Client: What is the target, and where does the nanobody sit on it?

Consultant: It is an archaeal HEPN domain-containing protein. The site is a mostly helical surface where hydrophobic side chains lie among lysines and glutamates. All structures and outcomes here come from prediction rather than measurement, so real binding may differ.

Client: The target sequence is: MTSIGEHKKKIKEHLEEIEDAIDEGIEKKPITIGFHCSACSIQFLELYLHVINKISIGKIVKHDWFKKPKPEQKKEPLIERKLNVNFSKKQEIYDLIYKIEEERNILMYGKPVKNQIKEILNNFLKLKETFFGLFKNENVKI

The starting nanobody is: DVQLQESGGGLVQAGGSLRLSCAASGSISSFRIIGWWRQAPGKEREFVARITRFSGPELADSVKGRFTISIDSAENTLALQMNRLKPEDTAVYYCFALGSGLYWGQGTQVTVSS

In silico complex, binder last:
Amino acid sequence: MTSIGEHKKKIKEHLEEIEDAIDEGIEKKPITIGFHCSACSIQFLELYLHVINKISIGKIVKHDWFKKPKPEQKKEPLIERKLNVNFSKKQEIYDLIYKIEEERNILMYGKPVKNQIKEILNNFLKLKETFFGLFKNENVKI
Amino acid sequence: DVQLQESGGGLVQAGGSLRLSCAASGSISSFRIIGWWRQAPGKEREFVARITRFSGPELADSVKGRFTISIDSAENTLALQMNRLKPEDTAVYYCFALGSGLYWGQGTQVTVSS
């Protein structure tokens, strides 16, 4: 668990790398885009859960907890088993993170086409919009 | 420091139309997201419509088919065309933009009478 200030510094670094990659051309650094969109999404979630006192000191949220169980499996999603919390816009946030994680894997380990890179960026921007709104409600400046 | 200014709100009867505009002090094309949220009395702000840099317009389910969002690059304005208005659309409508931060306008009142 890092302090609120440390979370903000990590978020700022991720956002700067994503913006730089966009400015260079979204097809030039797909691995950079995939990695930072995923990592920043988790930092947003950790920071927010810390701000609303839903996560204890030392608790870590891992990006790979966002794996849906296969349809034939009758298990709770891993994220719910690892982190049983409720908060505003949870379903909307989790749906976006699930999509970002799938797209991250394509960007980092596959052969992405331009539309797949646009998709992760679009989903990440919507996630950023949502969290900035939530942080404003909690009087947290990012 | 980005300034956003809405205009075009007012009183309209159910079934009517209004066109909202949002003027920005910076170039609208520089934002990654620009759009509209609204807030009815006693409720949280809710998403209405947005345009993202990497995919076109997106509208909330409650307004899909009735509202249209667009950018006029020459005038540097964002527009929300609202058709077949319902009393449930009564709210303060806010322009917003996402760039380095999230920026909000002051809001414009839309009131739809039955």
């Amino acid at each position: 668990m890092t302090s609120i200030g440390e979370h903000k510094k990590k978020i700022k670094e991720h956002l700067e790398e994503i913006e730089d990659a966009i400015d260079e051309g979204i097809e030039k650094k797909p691995i950079t885009i995939g990695f930072h969109c995923s990592a920043c999404s988790i930092q947003f979630l950790e920071l927010y859960l810390h701000v609303i006192n839903k996560i204890s000191i030392g608790k870590i949220v891992k990006h790979d907890w966002f794996k849906k169980p296969k349809p034939e499996q009758k298990k709770e999603p891993l994220i719910e088993r690892k982190l049983n919390v409720n908060f505003s816009k949870k379903q909307e946030i989790y749906d976006l993170i699930y999509k970002i994680e799938e797209e991250r894997n394509i960007l980092m380990y596959g052969k992405p086409v331009k539309n797949q890179i646009k998709e992760i960026l679009n989903n990440f921007l919507k996630l950023k919009e949502t969290f900035f709104g939530l942080f404003k409600n909690e009087n947290v400046k990012i | 420091d980005v300034q956003l200014q809405e205009s075009g709100g007012g009183l309209v009867q159910a079934g009517g139309s209004l066109r909202l505009s949002c003027a920005a002090s910076g170039s609208i094309s520089s934002f990654r997201i620009i759009g509209w949220w609204r807030q009815a009395p006693g409720k949280e702000r809710e998403f209405v419509a947005r345009i993202t840099r990497f995919s076109g317009p997106e509208l909330a389910d409650s307004v899909k088919g009735r509202f249209t969002i667009s950018i006029d690059s020459a005038e540097n304005t964002l527009a929300l065309q609202m058709n077949r208005l319902k009393p449930e659309d009564t709210a303060v409508y806010y322009c917003f933009a996402l760039g380095s931060g999230l920026y909000w306008g002051q809001g414009t009142q839309v009131t739809v009478s039955s």

What does T52->L + S100->R do to the binder?

Consultant: It is predicted to bind better and becomes the reference, the design that further changes build on. In CDR2, T52 hydrogen-bonds to target N122, whereas leucine rests against target K126. In CDR3, residue 100 only grazes target K128 and F132, before and after. Neither change can be credited alone.

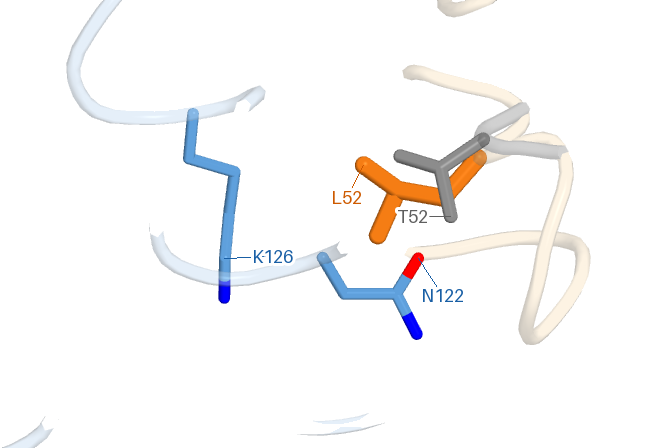
T52->L beside target N122 and K126, with the old side chain gray, the new one orange and target residues blue. The close-ups each come from a single predicted structure, whose polar contacts are dashed; only those that persist from model to model count as bonds in the text.

Client: And G101->I, in CDR3?

Consultant: Computed binding goes down, so glycine stays. Either residue merely brushes target F132, and the contacts do not explain the drop.

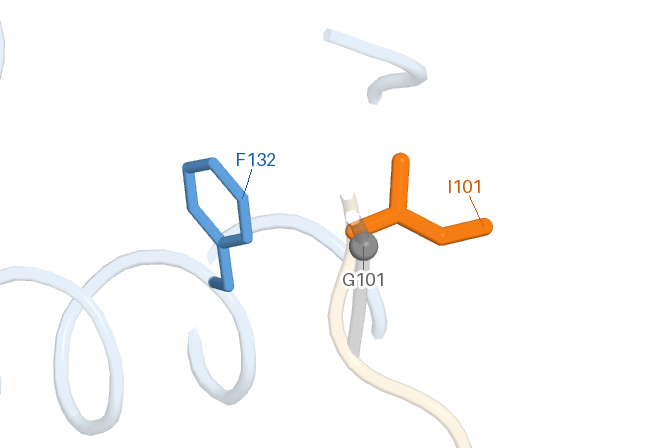
G101->I beside target F132.

Client: What about E58->Y, in CDR2?

Consultant: That design is predicted to bind far worse. E58 forms a salt bridge with target K126, which neutral tyrosine cannot do. That is a plausible cause, though the variant cannot be placed reliably.

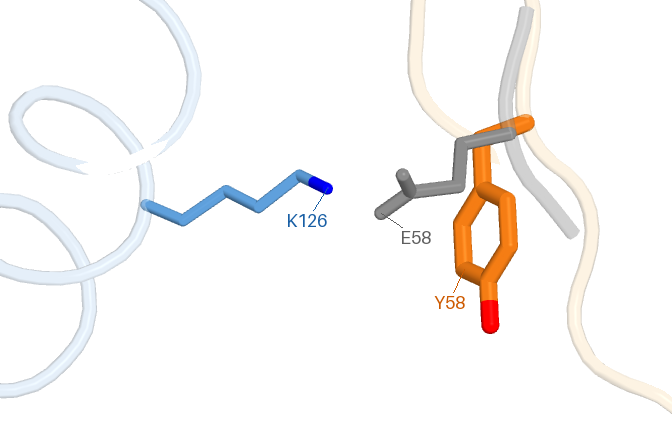
E58->Y with target K126.

Client: How does R32->Y fare, in CDR1?

Consultant: Computed binding goes up, making this the reference. Arginine forms salt bridges with target E19 and D23 and touches L125. Tyrosine gives up the bridges and lies against target E19, I22 and L125, suggesting that a ring suits this partly hydrophobic patch.

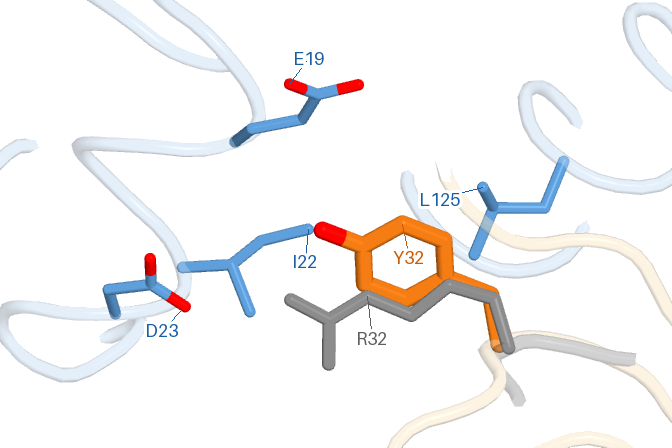
R32->Y among target E19, I22, D23 and L125.

Client: What happens with R50->F, in CDR2?

Consultant: Computed binding goes down sharply. R50 lies against target K126, despite their like charges, and forms a salt bridge with target E129. Phenylalanine yields no dependable pose, perhaps because that bridge helps position the binder.

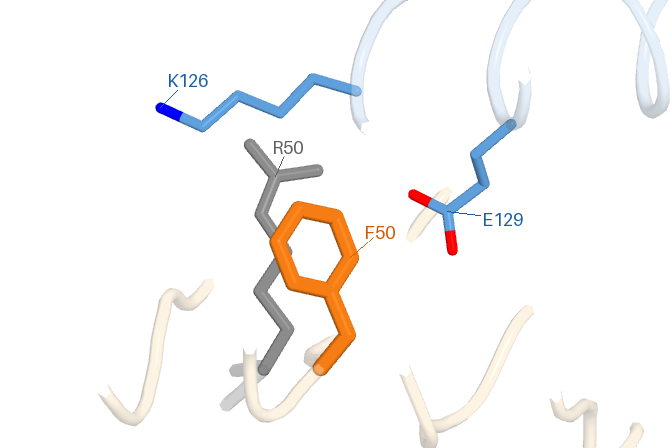
R50->F near target K126 and E129.

Client: And F96->N, in CDR3?

Consultant: This one is predicted to bind better and takes over as the reference. Phenylalanine simply presses on target E129, while asparagine hydrogen-bonds to it. A polar partner probably suits the carboxylate, even though binder W37 loses its own hydrogen bond there.

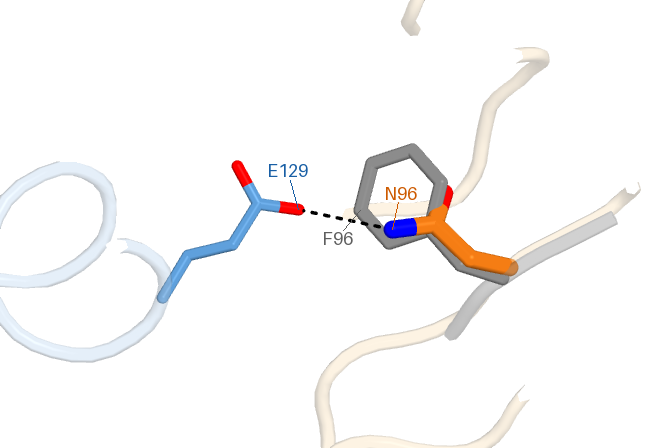
F96->N beside target E129.

Client: What does E58->W do?

Consultant: It sends computed binding far down. Tryptophan finds no stable contact to replace the bridge to target K126. Binder R50 also comes away from that lysine, and binder S55 loses its hydrogen bond to target N122, so the disturbance seems to spread along CDR2.

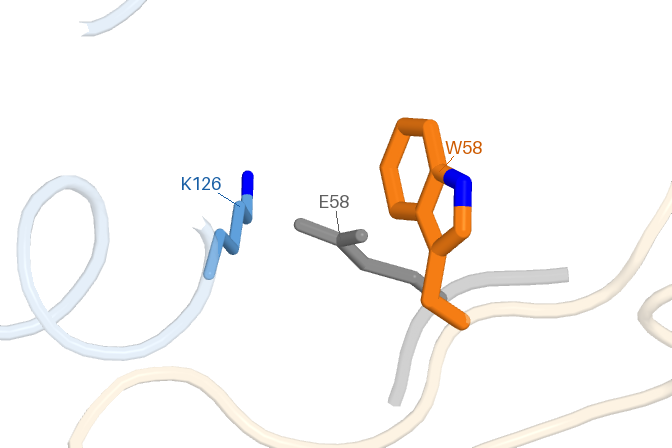
E58->W with target K126.

Client: How about Y32->R + L98->G?

Consultant: The pair is predicted to bind much worse. In the reference, Y32 covers target E19, I22 and L125, while L98 in CDR3 meets target L125, K128 and E129. The variant's pose is uncertain. Losing both packing surfaces may be responsible, but their shares cannot be separated.

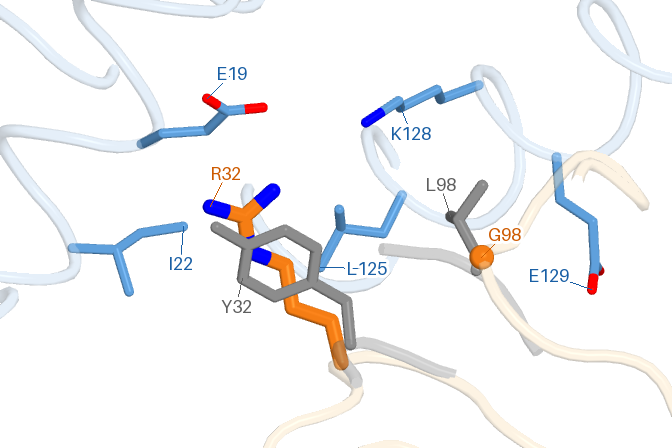
Y32->R + L98->G laid onto the earlier design's pose, with target E19, I22, L125, K128 and E129.

Client: And E58->Q?

Consultant: Computed binding goes down. Glutamine has nearly glutamate's shape but no charge, and the salt bridge to target K126 fades to a glancing touch. Together with the aromatic replacements, this suggests that the charge matters and that bulk adds a further cost.

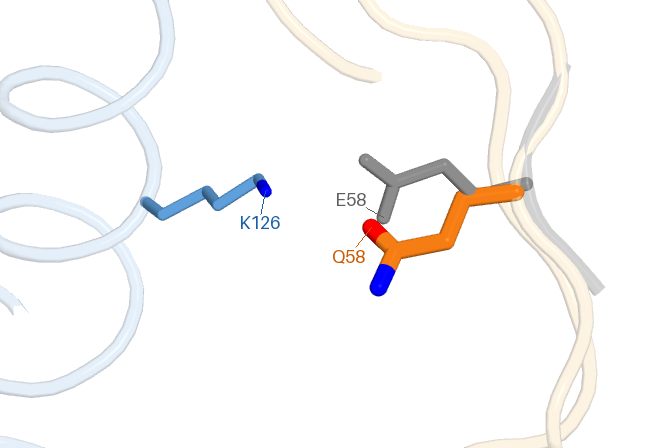
E58->Q with target K126.

Client: What comes of Y32->S + I33->H, in CDR1?

Consultant: A large fall in computed binding. Serine still meets target L125 but no longer reaches E19 or I22. Histidine keeps isoleucine's contacts with target L125 and E129 and hydrogen-bonds to the latter, while binder N96 loses its bond there. Either the reduced packing or the reshuffled bonding could contribute.

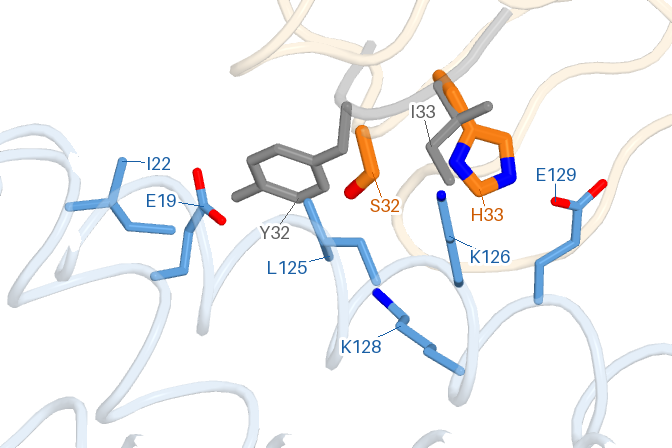
Y32->S + I33->H among target E19, I22, L125, K126, K128 and E129.

Client: Does R100->Q matter?

Consultant: Predicted binding is about the same, and the reference keeps arginine. In this reference, R100 has a salt bridge to target E19 and a backbone hydrogen bond to target K128. Glutamine retains only the backbone bond, so the bridge appears dispensable.

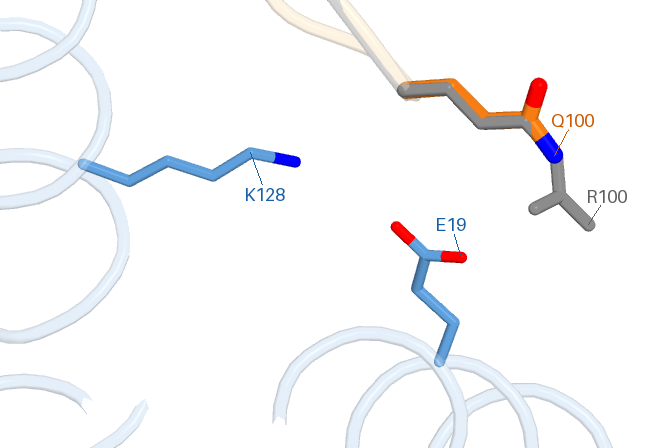
R100->Q with target E19 and K128.

Client: What about L102->P, in CDR3?

Consultant: The design is predicted to bind worse. Proline touches target F132 as leucine does, but binder N96 loses its hydrogen bond to target E129, and binder L98 shifts from target L125 toward F132. Proline's rigid backbone may distort the loop.

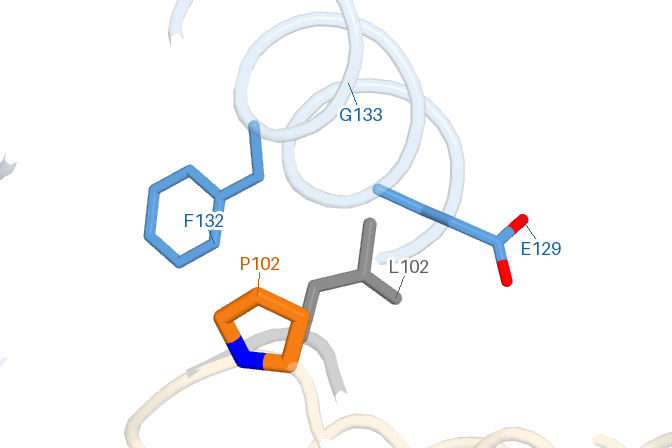
L102->P near target E129, F132 and G133.

Client: And L98->Y?

Consultant: Computed binding goes down steeply. Tyrosine hydrogen-bonds to target K128 but loses leucine's contact with target L125, and binder N96 lets go of target E129. Binder R100 trades its backbone bond with target K128 for salt bridges to target D20 and D23. The larger ring seems to rearrange CDR3 at a cost the new bonds do not repay.

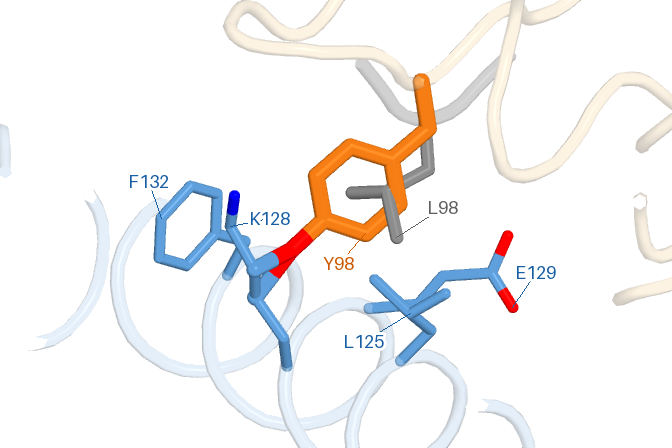
L98->Y among target L125, K128, E129 and F132.

Client: How does R50->E turn out?

Consultant: It is predicted to bind far worse. The bridge to target E129 is gone, and the binder adopts another pose, with its E50 pairing with target K114 and K118. As with phenylalanine, the likely problem is losing the positive charge opposite target E129.

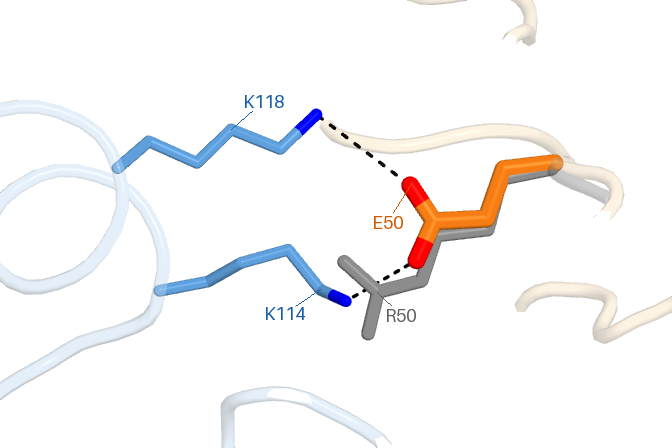
R50->E with target K114 and K118, the old binder laid onto the new pose.

Client: And G99->E, in CDR3?

Consultant: Computed binding holds roughly steady, so the reference stands. Both residues hydrogen-bond to target K128 through the backbone, which probably explains why the side chain makes little difference.

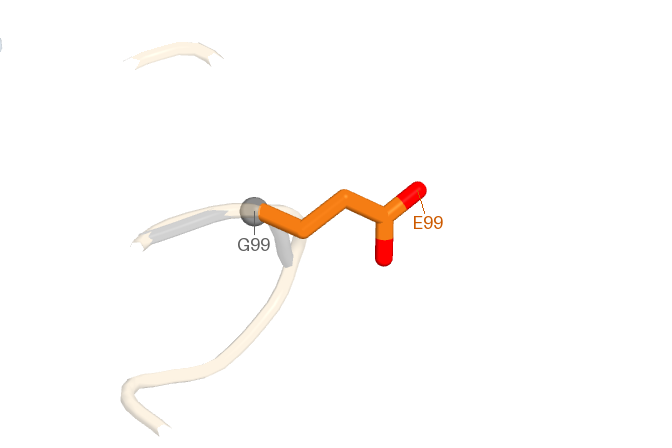
G99->E, with no target residue close enough to be drawn.

Client: Which design comes out best overall?

Consultant: The one carrying T52->L + S100->R + R32->Y + F96->N. It is predicted to bind far better than the start, with a confidently modelled interface. Its sequence is: DVQLQESGGGLVQAGGSLRLSCAASGSISSFYIIGWWRQAPGKEREFVARILRFSGPELADSVKGRFTISIDSAENTLALQMNRLKPEDTAVYYCNALGRGLYWGQGTQVTVSS

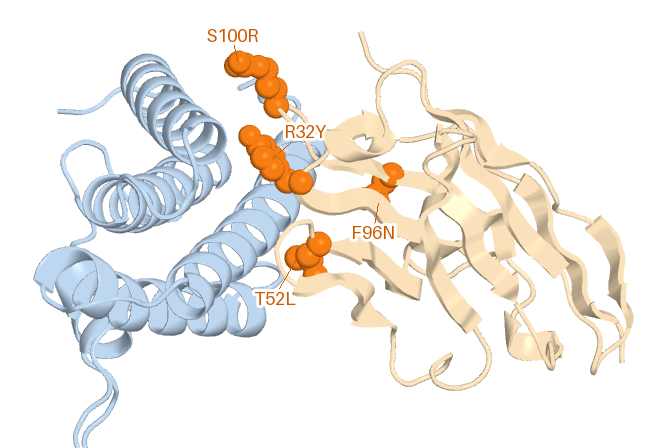
The whole final complex, target pale blue and binder pale orange, with side chains that differ from the start as orange spheres.

Client: So what does this target want from a binder?

Consultant: The predictions favor matched charges in CDR2, with binder R50 facing target E129 and binder E58 facing target K126. They also prefer asparagine to phenylalanine at binder position 96, beside target E129.

Around those polar contacts they favor packing: aromatic Y32 over target I22 and L125, and aliphatic L98 against target L125. Binder I33, L52, F54 and L102 extend that surface, though their individual contributions are less clear. Binder positions 99 and 100 tolerate the polar replacements tried, which keep their backbone bonds to target K128.

The predictions argue against removing the charge at binder position 50 or 58, and against tyrosine at 98, isoleucine at 101 or proline at 102.